# Mutational analysis of a minibinder against a GIY-YIG domain-containing protein

The binder covers a surface of strands, loops and helical segments on its target, a GIY-YIG domain-containing protein from Bacillota. Aromatic and aliphatic side chains there are interspersed with charged ones, and the 79-residue binder meets them with four strands and a helix.

Target sequence: MNETIINIDWNGPYTLNDLSDIQDDNVDYGVYQIYGAHPIYGAEKLLYIGKADKQTFGTRISQEGWDSNSDANGLKIYVGWLTGKIPTEEQWSKEISLAEKLLIYSHKPAYNSQSIKQVNDKDLLSIHVLNWGKYRDLMPEVSGMRWTSKFELPRYQLDKVLDLYNTTDNS

Starting binder sequence: MFHYLESFVYAFRNKKDPSKKYKAQVLVYLDDDDPDEVLLRIYLRNANGSTAVYQGFVPKKEYKKSIDELMDRIIEKQN

Structure prediction before any mutation:
């Protein structure tokens, strides 16, 4: 089975006043999460998941009007860098978009307005988003394959996979 | 369908070359169709990326012992 693993290293919290800390044009791209007070669900709720693939986190978030939110001073931002990726390619931007889509679908943040009723894209069924670091309320793994059945799910044999892992060149 | 139950994170190094650092993440899922087993999925990560090194089913009773045994094998193999 051909599987794509998207590793995301999360860090935070940042506030709206800290956006210059995540505006490095060379590296500060990926996915982000915003937490804050929700009028119905209470404090410290996952409000929004977004992406920064052509603009940095700081630039993208500064443009979206979060300073008009009633809890603007209390918002907490966590950013996730895609580990081991080169931020100069369109394929890199595609992985950011896939990760955002799976994270939104799986967590249904309160202010994300687009509805993804199910994972229908075949490419998403082979994708695994793996969250590391300070990922807050996200699941540590989000995968389209979790919606398959036991009978269709491939099984891995540890010794075989480790032999391949250890004998594969670093390229 | 599988439901996430919990995860574990490991950090370890090659005993002979401590500059070779590894992390592992173990995902445990409940199986809606089989209450007596859990799905384990294990990722092994180094500086170059991550690979899924185990995906299989173990008895739900004492699945943490199965995780310990699998992780002991993974750690040993990286030495």
């Amino acid at each position: 089975m051909n599987e794509t693993i998207i590793n995301i290293d999360w860090n935070g919290p940042y506030t709206l006043n800290d956006l210059s800390d995540i505006q490095d044009d060379n590296v500060d791209y990926g996915v982000y999460q915003i937490y804050g007070a929700h009028p119905i669900y209470g404090a410290e709720k996952l409000l929004y998941i977004g992406k920064a693939d052509k603009q940095t986190f700081g630039t993208r978030i500064s443009q979206e009007g979060w300073d008009s939110n009633s809890d603007a001073n209390g918002l907490k931002i966590y950013v996730g860098w895609l580990t081991g990726k080169i931020p100069t390619e369109e394929q890199w931007s595609k992985e950011i978009s896939l990760a955002e889509k799976l994270l939104i679908y799986s967590h249904k943040p309160a202010y994300n307005s687009q509805s993804i009723k199910q994972v229908n894209d075949k490419d998403l069924l082979s994708i695994h988003v793996l969250n590391w670091g300070k990922y807050r309320d996200l699941m540590p793994e989000v995968s389209g394959m979790r919606w398959t059945s036991k009978f269709e799910l491939p099984r891995y044999q540890l010794d075989k996979v480790l032999d391949l892992y250890n004998t594969t060149d670093n390229s | 369908m599988f439901h996430y139950l919990e995860s574990f994170v490991y950090a370890f190094r090659n005993k002979k070359d401590p500059s070779k650092k590894y992390k592992a993440q173990v995902l445990v899922y409940l199986d809606d169709d089989d209450p007596d087993e859990v799905l384990l999925r294990i990722y092994l990560r180094n500086a170059n990326g991550s690979t899924a090194v185990y995906q299989g089913f173990v008895p739900k009773k004492e699945y943490k012992k199965s995780i310990d045994e699998l992780m002991d094998r993974i750690i040993e193999k990286q030495n």

All structures and effects on binding described here come from computation, with no experimental measurement. Each mutant alters the working design, meaning the best binder so far, and is compared with it.

## 1. Glu37Gln and Arg45Tyr

Binder Glu37 forms a salt bridge with target Lys150, while Arg45 pairs with target Asp9 and lies against Trp132. The mutant ranks lower and is set aside. Tyr45 still meets the tryptophan, but both salt bridges disappear. Their loss probably outweighs a new pairing of binder Asp31 with target Lys150.

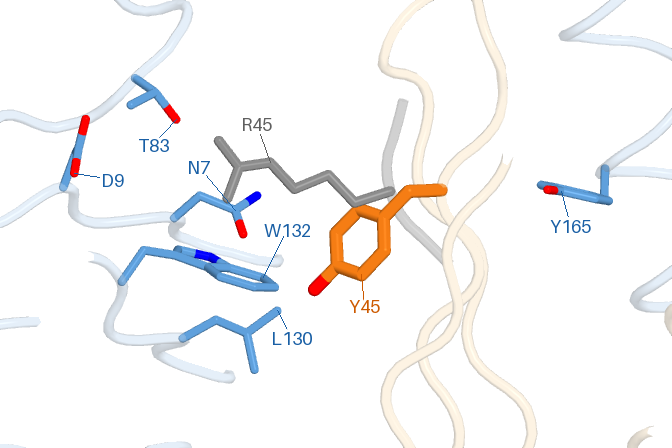
Arg45Tyr, with the old side chain gray, the new one orange, and target residues including Asp9 and Trp132 blue. In every panel, a dashed line is a polar contact in that particular model; the text follows the consensus of the predictions, so the two can differ.

## 2. Gln55Phe

Binder Gln55 touches target Leu153 and Tyr156 and hydrogen-bonds to the backbone at Pro154 and Tyr156. The mutation is expected to enhance affinity and is retained. Phe55 gives up those bonds and rests on target Leu153 and Pro154. Nonpolar contact may explain the gain, although the binder also shifts, bringing its Phe2 and Arg41 against target Trp147.

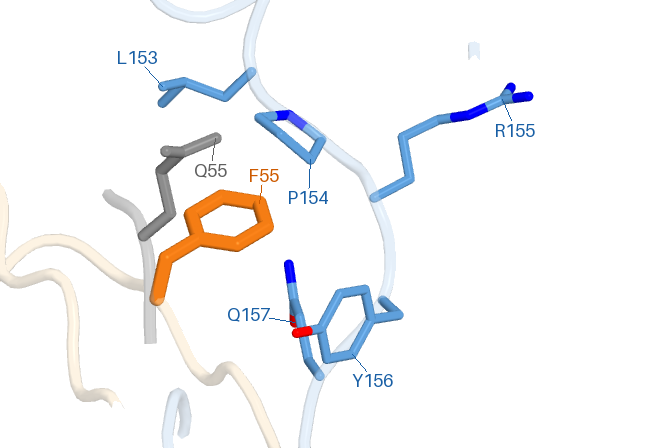
Gln55Phe beside target Leu153, Pro154 and Tyr156.

## 3. Leu39Met and Asn46Asp

In the binder's third strand, Leu39 contacts target Leu153, whereas Asn46 currently lacks a stable partner. This pair is predicted to be advantageous and joins the working design. Met39 reaches target Trp147, and Asp46 hydrogen-bonds to target Tyr165 despite the nearby negative charge of Asp169. Either new contact could be responsible.

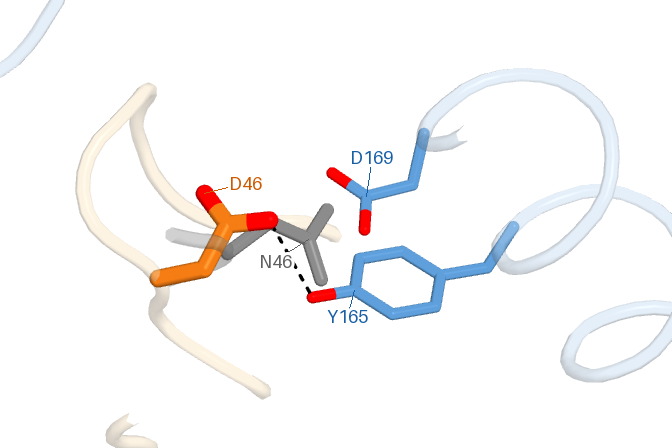
Asn46Asp with target Tyr165 and Asp169.

## 4. Asp34Lys, Arg45Phe and Tyr54Gln

Binder Asp34 pairs with target Lys150; Arg45 engages target Asp9, Thr83 and Trp132; and Tyr54 grazes target Tyr156 and Leu158. The combination ranks far lower and is dropped. The binder cannot be placed reliably, so its new contacts are unknown. Removing salt bridges and setting a positive charge near target Lys150 are plausible, inseparable causes.

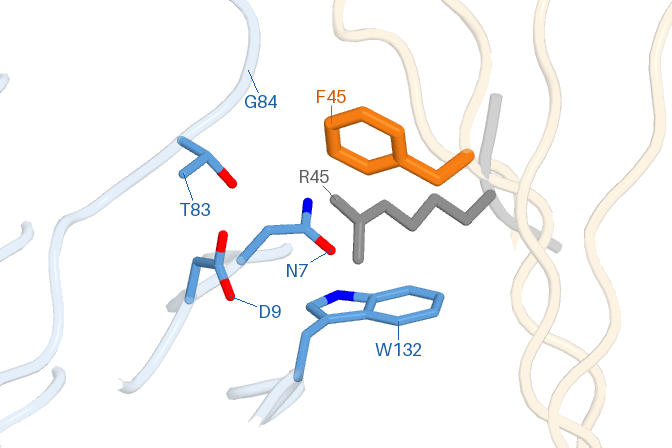
Arg45Phe with target Asp9, Thr83 and Trp132.

## 5. Ser50Ala

Ser50, in the binder's fourth strand, touches target Ile5 and hydrogen-bonds to Asn7. Alanine is expected to reduce affinity, so serine stays. Ala50 only brushes these residues and target Leu130, suggesting that the hydroxyl helps secure this end of the strand.

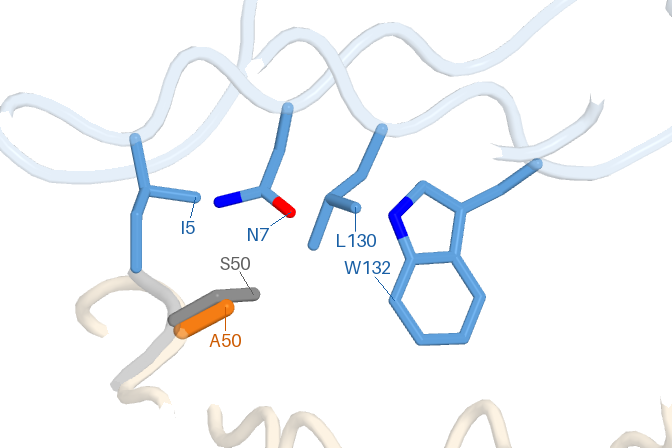
Ser50Ala near target Ile5, Asn7 and Leu130.

## 6. Leu27Lys

Leu27 projects from the binder's second strand onto target Pro140 and Glu141. Lysine is predicted to be severely damaging and is rejected. No dependable arrangement of the complex emerges. Burying a charge in place of leucine probably costs more than attraction to the glutamate could repay.

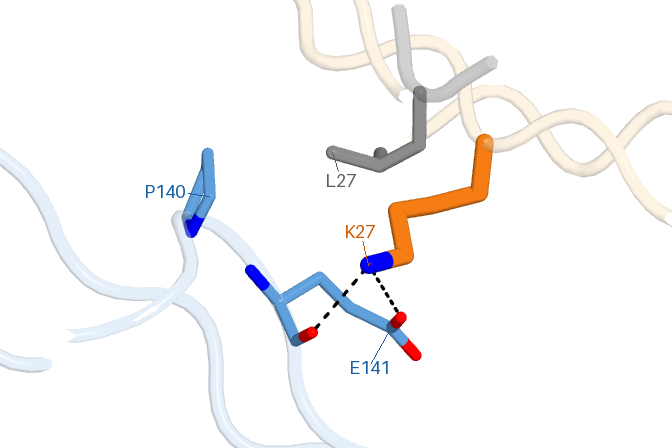
Leu27Lys with target Pro140 and Glu141.

## 7. Leu44Glu

Binder Leu44 leans against target Tyr165. The ranking is essentially unchanged, and the working design keeps leucine. Glu44 finds no lasting partner, and binder Tyr22 and Asp46 also lose contact with that tyrosine, so these interactions appear dispensable here.

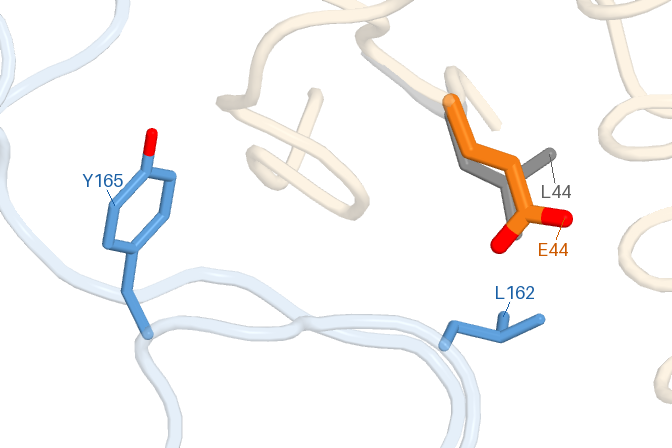
Leu44Glu beside target Leu162 and Tyr165.

## 8. Asn48Ser and Tyr54His

Binder Asn48 lies against target Lys85, their backbones hydrogen-bonded, while Tyr54 lightly touches target Tyr156 and Leu158. Together the mutations are predicted to be damaging, and neither is kept. The binder repositions, with His54 engaging target Leu164 and Tyr165 and Ser48 merely skimming target Gly84. The lost loop contact or the altered placement may account for the decline.

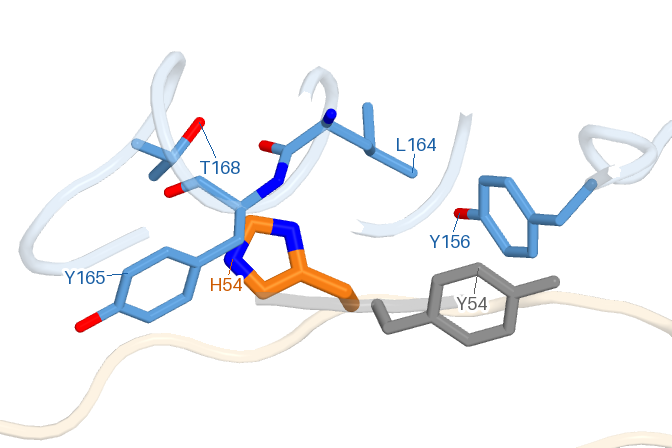
Tyr54His near target Leu164 and Tyr165, with the old binder superimposed on the new pose.

## 9. Gln25Met and Phe55Gln

Binder Gln25 contacts target Trp132 and Pro140 and hydrogen-bonds to the Asn131 backbone. Phe55 by now lies against target Tyr156, sharing a backbone hydrogen bond. This mutant ranks higher and becomes the working design.

Met25 trades its predecessor's hydrogen bond for contact with target Leu130, plausibly suiting this nonpolar patch. Gln55 recovers target Leu153 and the bond to Pro154. Since phenylalanine earlier outranked glutamine, Met25 may supply the gain, but no mutant isolates it.

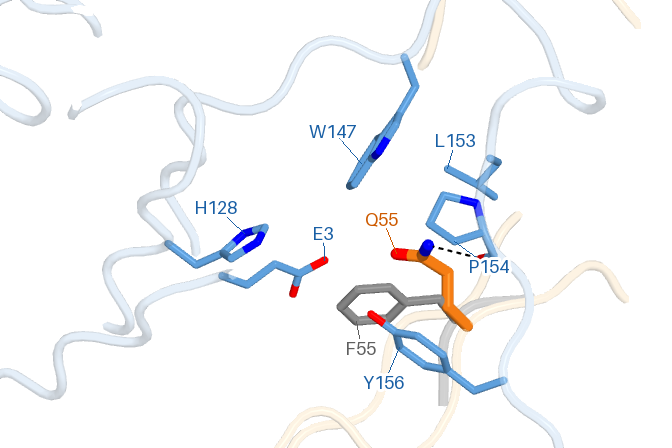
Phe55Gln with target Leu153, Pro154 and Tyr156.

## 10. Tyr4Lys and Leu27Ile

Binder Tyr4 covers target Met139 and Pro140, and Leu27 meets target Pro140 and Glu141. These mutations are expected to reduce affinity and are discarded. Lys4 forms a salt bridge with target Glu141, which Ile27 also touches, but neither reaches the proline. The new charge pair seems a poor substitute for the lost nonpolar contact.

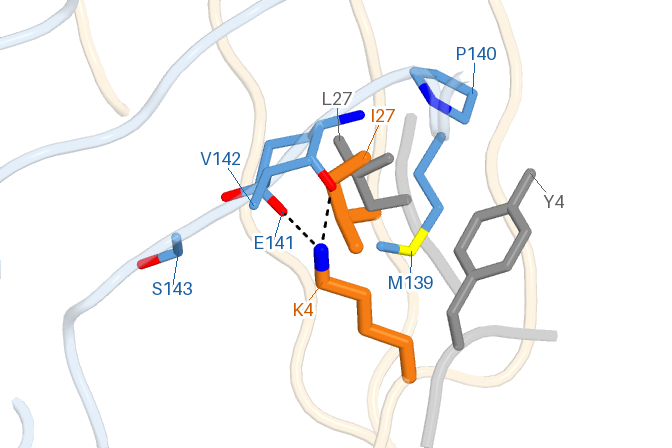
Tyr4Lys and Leu27Ile around target Met139, Pro140 and Glu141.

## 11. Met1Gly

The binder's terminal Met1 rests on target Thr148. Glycine is predicted to be tolerated, without a benefit that would carry it forward. Gly1 makes a backbone hydrogen bond with the same threonine, perhaps offsetting the missing side chain.

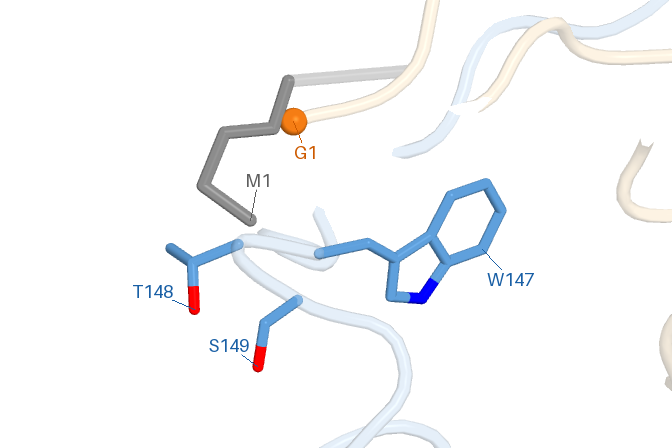
Met1Gly beside target Trp147, Thr148 and Ser149.

## 12. Met39Leu

Binder Met39 now spans target Trp147 and Leu153. Reverting to leucine ranks about equally, and methionine remains. Leu39 touches only target Leu153, yet either hydrophobic residue seems adequate. This hints that Asp46 mattered more in mutant 3, although the background differs and mutant 7 loses its hydrogen bond without penalty.

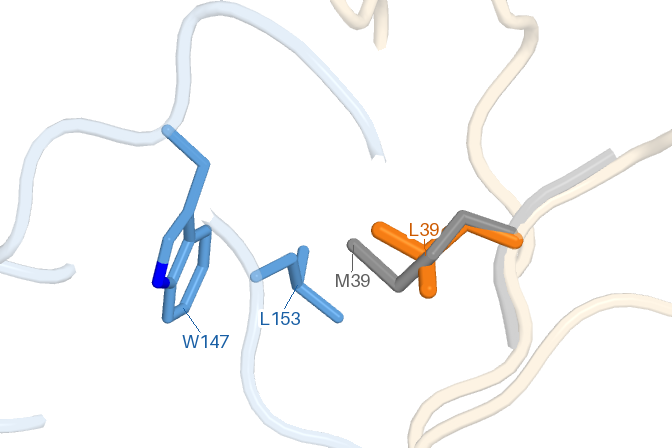
Met39Leu with target Trp147 and Leu153.

## 13. Met1Gly, Ala52Leu and Val53Ile

Binder Met1 contacts target Thr148, Ala52 meets target Tyr156, and Val53 sits against target Leu158, Val161 and Leu162. The combination is expected to enhance affinity, and all three mutations are adopted. Gly1 again bonds to the threonine backbone, Leu52 stays on the tyrosine, and Ile53 retains target Val161 and Leu162. Larger aliphatic side chains may fill this hydrophobic region better, given that Met1Gly alone is neutral.

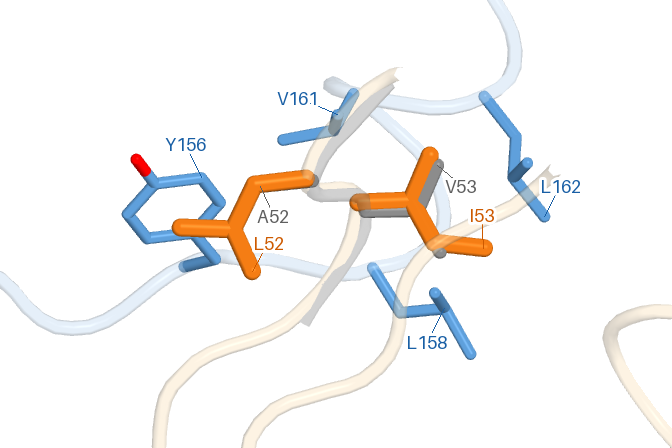
Val53Ile and Ala52Leu with target Tyr156, Leu158, Val161 and Leu162.

## 14. Tyr4Phe and Ile53Val

Binder Tyr4 lies over target Met139 and Pro140, and Ile53 over target Val161 and Leu162. Little change in affinity is expected, and the working design stands. Phe4 preserves the ring's contacts, while Val53 regains target Leu158. Unless opposing effects cancel, neither the hydroxyl nor the extra carbon matters much, which points indirectly to Leu52 in mutant 13.

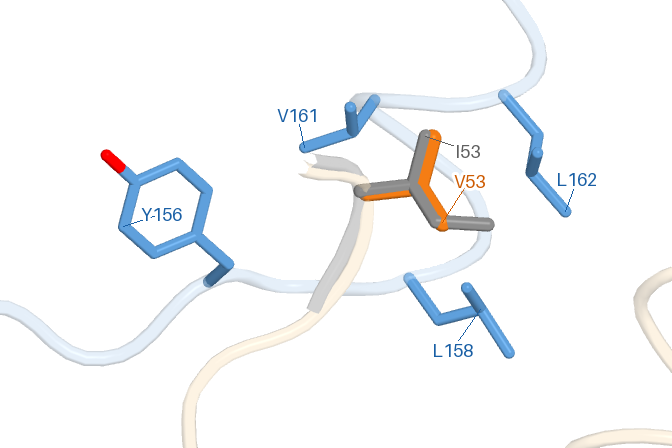
Ile53Val near target Leu158, Val161 and Leu162.

## 15. Asn48Met

Asn48, in a binder loop, shares a backbone hydrogen bond with target Lys85. The mutant ranks level with the working design and is not adopted. Met48 keeps the bond and adds contact with the lysine. An interaction made through the backbone presumably leaves latitude in the side chain.

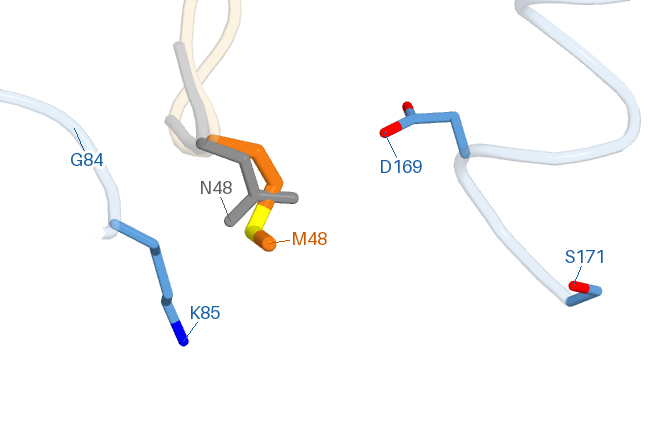
Asn48Met beside target Gly84 and Lys85.

## 16. Tyr43Thr

Binder Tyr43 nestles among target Ile5, Leu130 and Glu141, hydrogen-bonding to the glutamate. Threonine is expected to reduce affinity sharply, so tyrosine stays. Thr43 reaches only target Leu130. Although it also carries a hydroxyl, it is probably too short to preserve the bond or fill the space vacated by the ring.

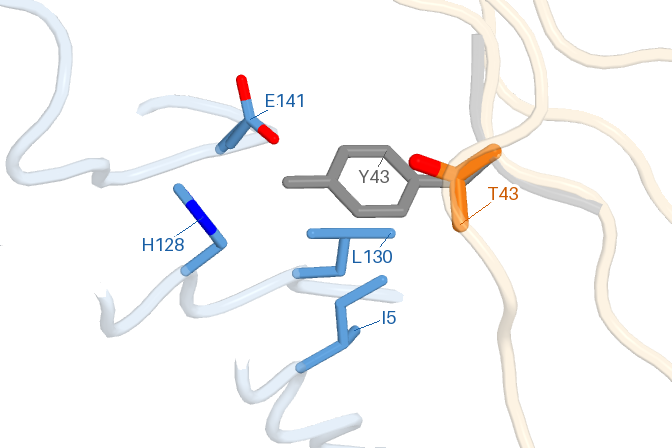
Tyr43Thr among target Ile5, His128, Leu130 and Glu141.

## 17. Tyr4Phe and Asn48Glu

Binder Tyr4 contacts target Met139 and Pro140, and Asn48 bonds to the backbone of target Lys85. The pair is predicted to be tolerated, leaving the working design unchanged. Phe4 keeps the same partners, whereas Glu48 loses the bond and approaches the like-charged target Asp169. The contacts do not explain why this carries no evident cost.

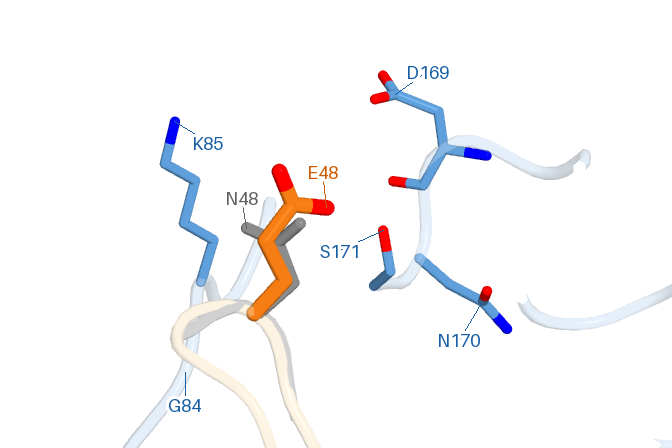
Asn48Glu near target Lys85 and Asp169.

## The final design and the target's preferences

The best design overall is mutant 13, which ranks far higher than the start and has a confidently predicted interface. It carries Met1Gly, Gln25Met, Leu39Met, Asn46Asp, Ala52Leu and Val53Ile.

Final binder sequence: GFHYLESFVYAFRNKKDPSKKYKAMVLVYLDDDDPDEVMLRIYLRDANGSTLIYQGFVPKKEYKKSIDELMDRIIEKQN

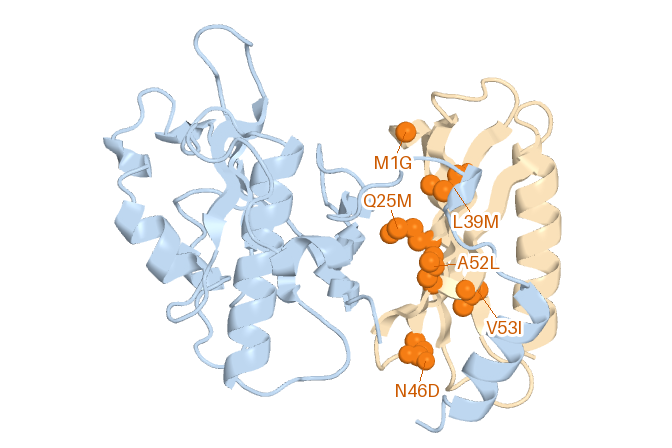
The final complex, with the target pale blue, the binder pale orange and side chains that differ from the start as orange spheres.

The predictions favor close coverage of the target around Leu130, Pro140 and Glu141. Binder Tyr43, with its ring and hydroxyl, and the nonpolar Leu27 have the clearest support. Combined mutations also suggest an aromatic ring at binder position 4, methionine at 25, and aliphatic side chains at 52 and 53 facing target Tyr156 and the adjoining helix.

Among polar contacts, the predictions favor binder Ser50 opposite target Asn7 and, less separably, Arg45 opposite target Asp9 and acidic residues at 34 and 37 opposite target Lys150. Binder positions 1, 39, 44 and 48 appear more permissive. The changes to avoid are a positive charge at position 27, a short side chain at 43, loss of the hydroxyl at 50, and combinations that uncover target Pro140 or remove the charged partners of target Asp9 and Lys150.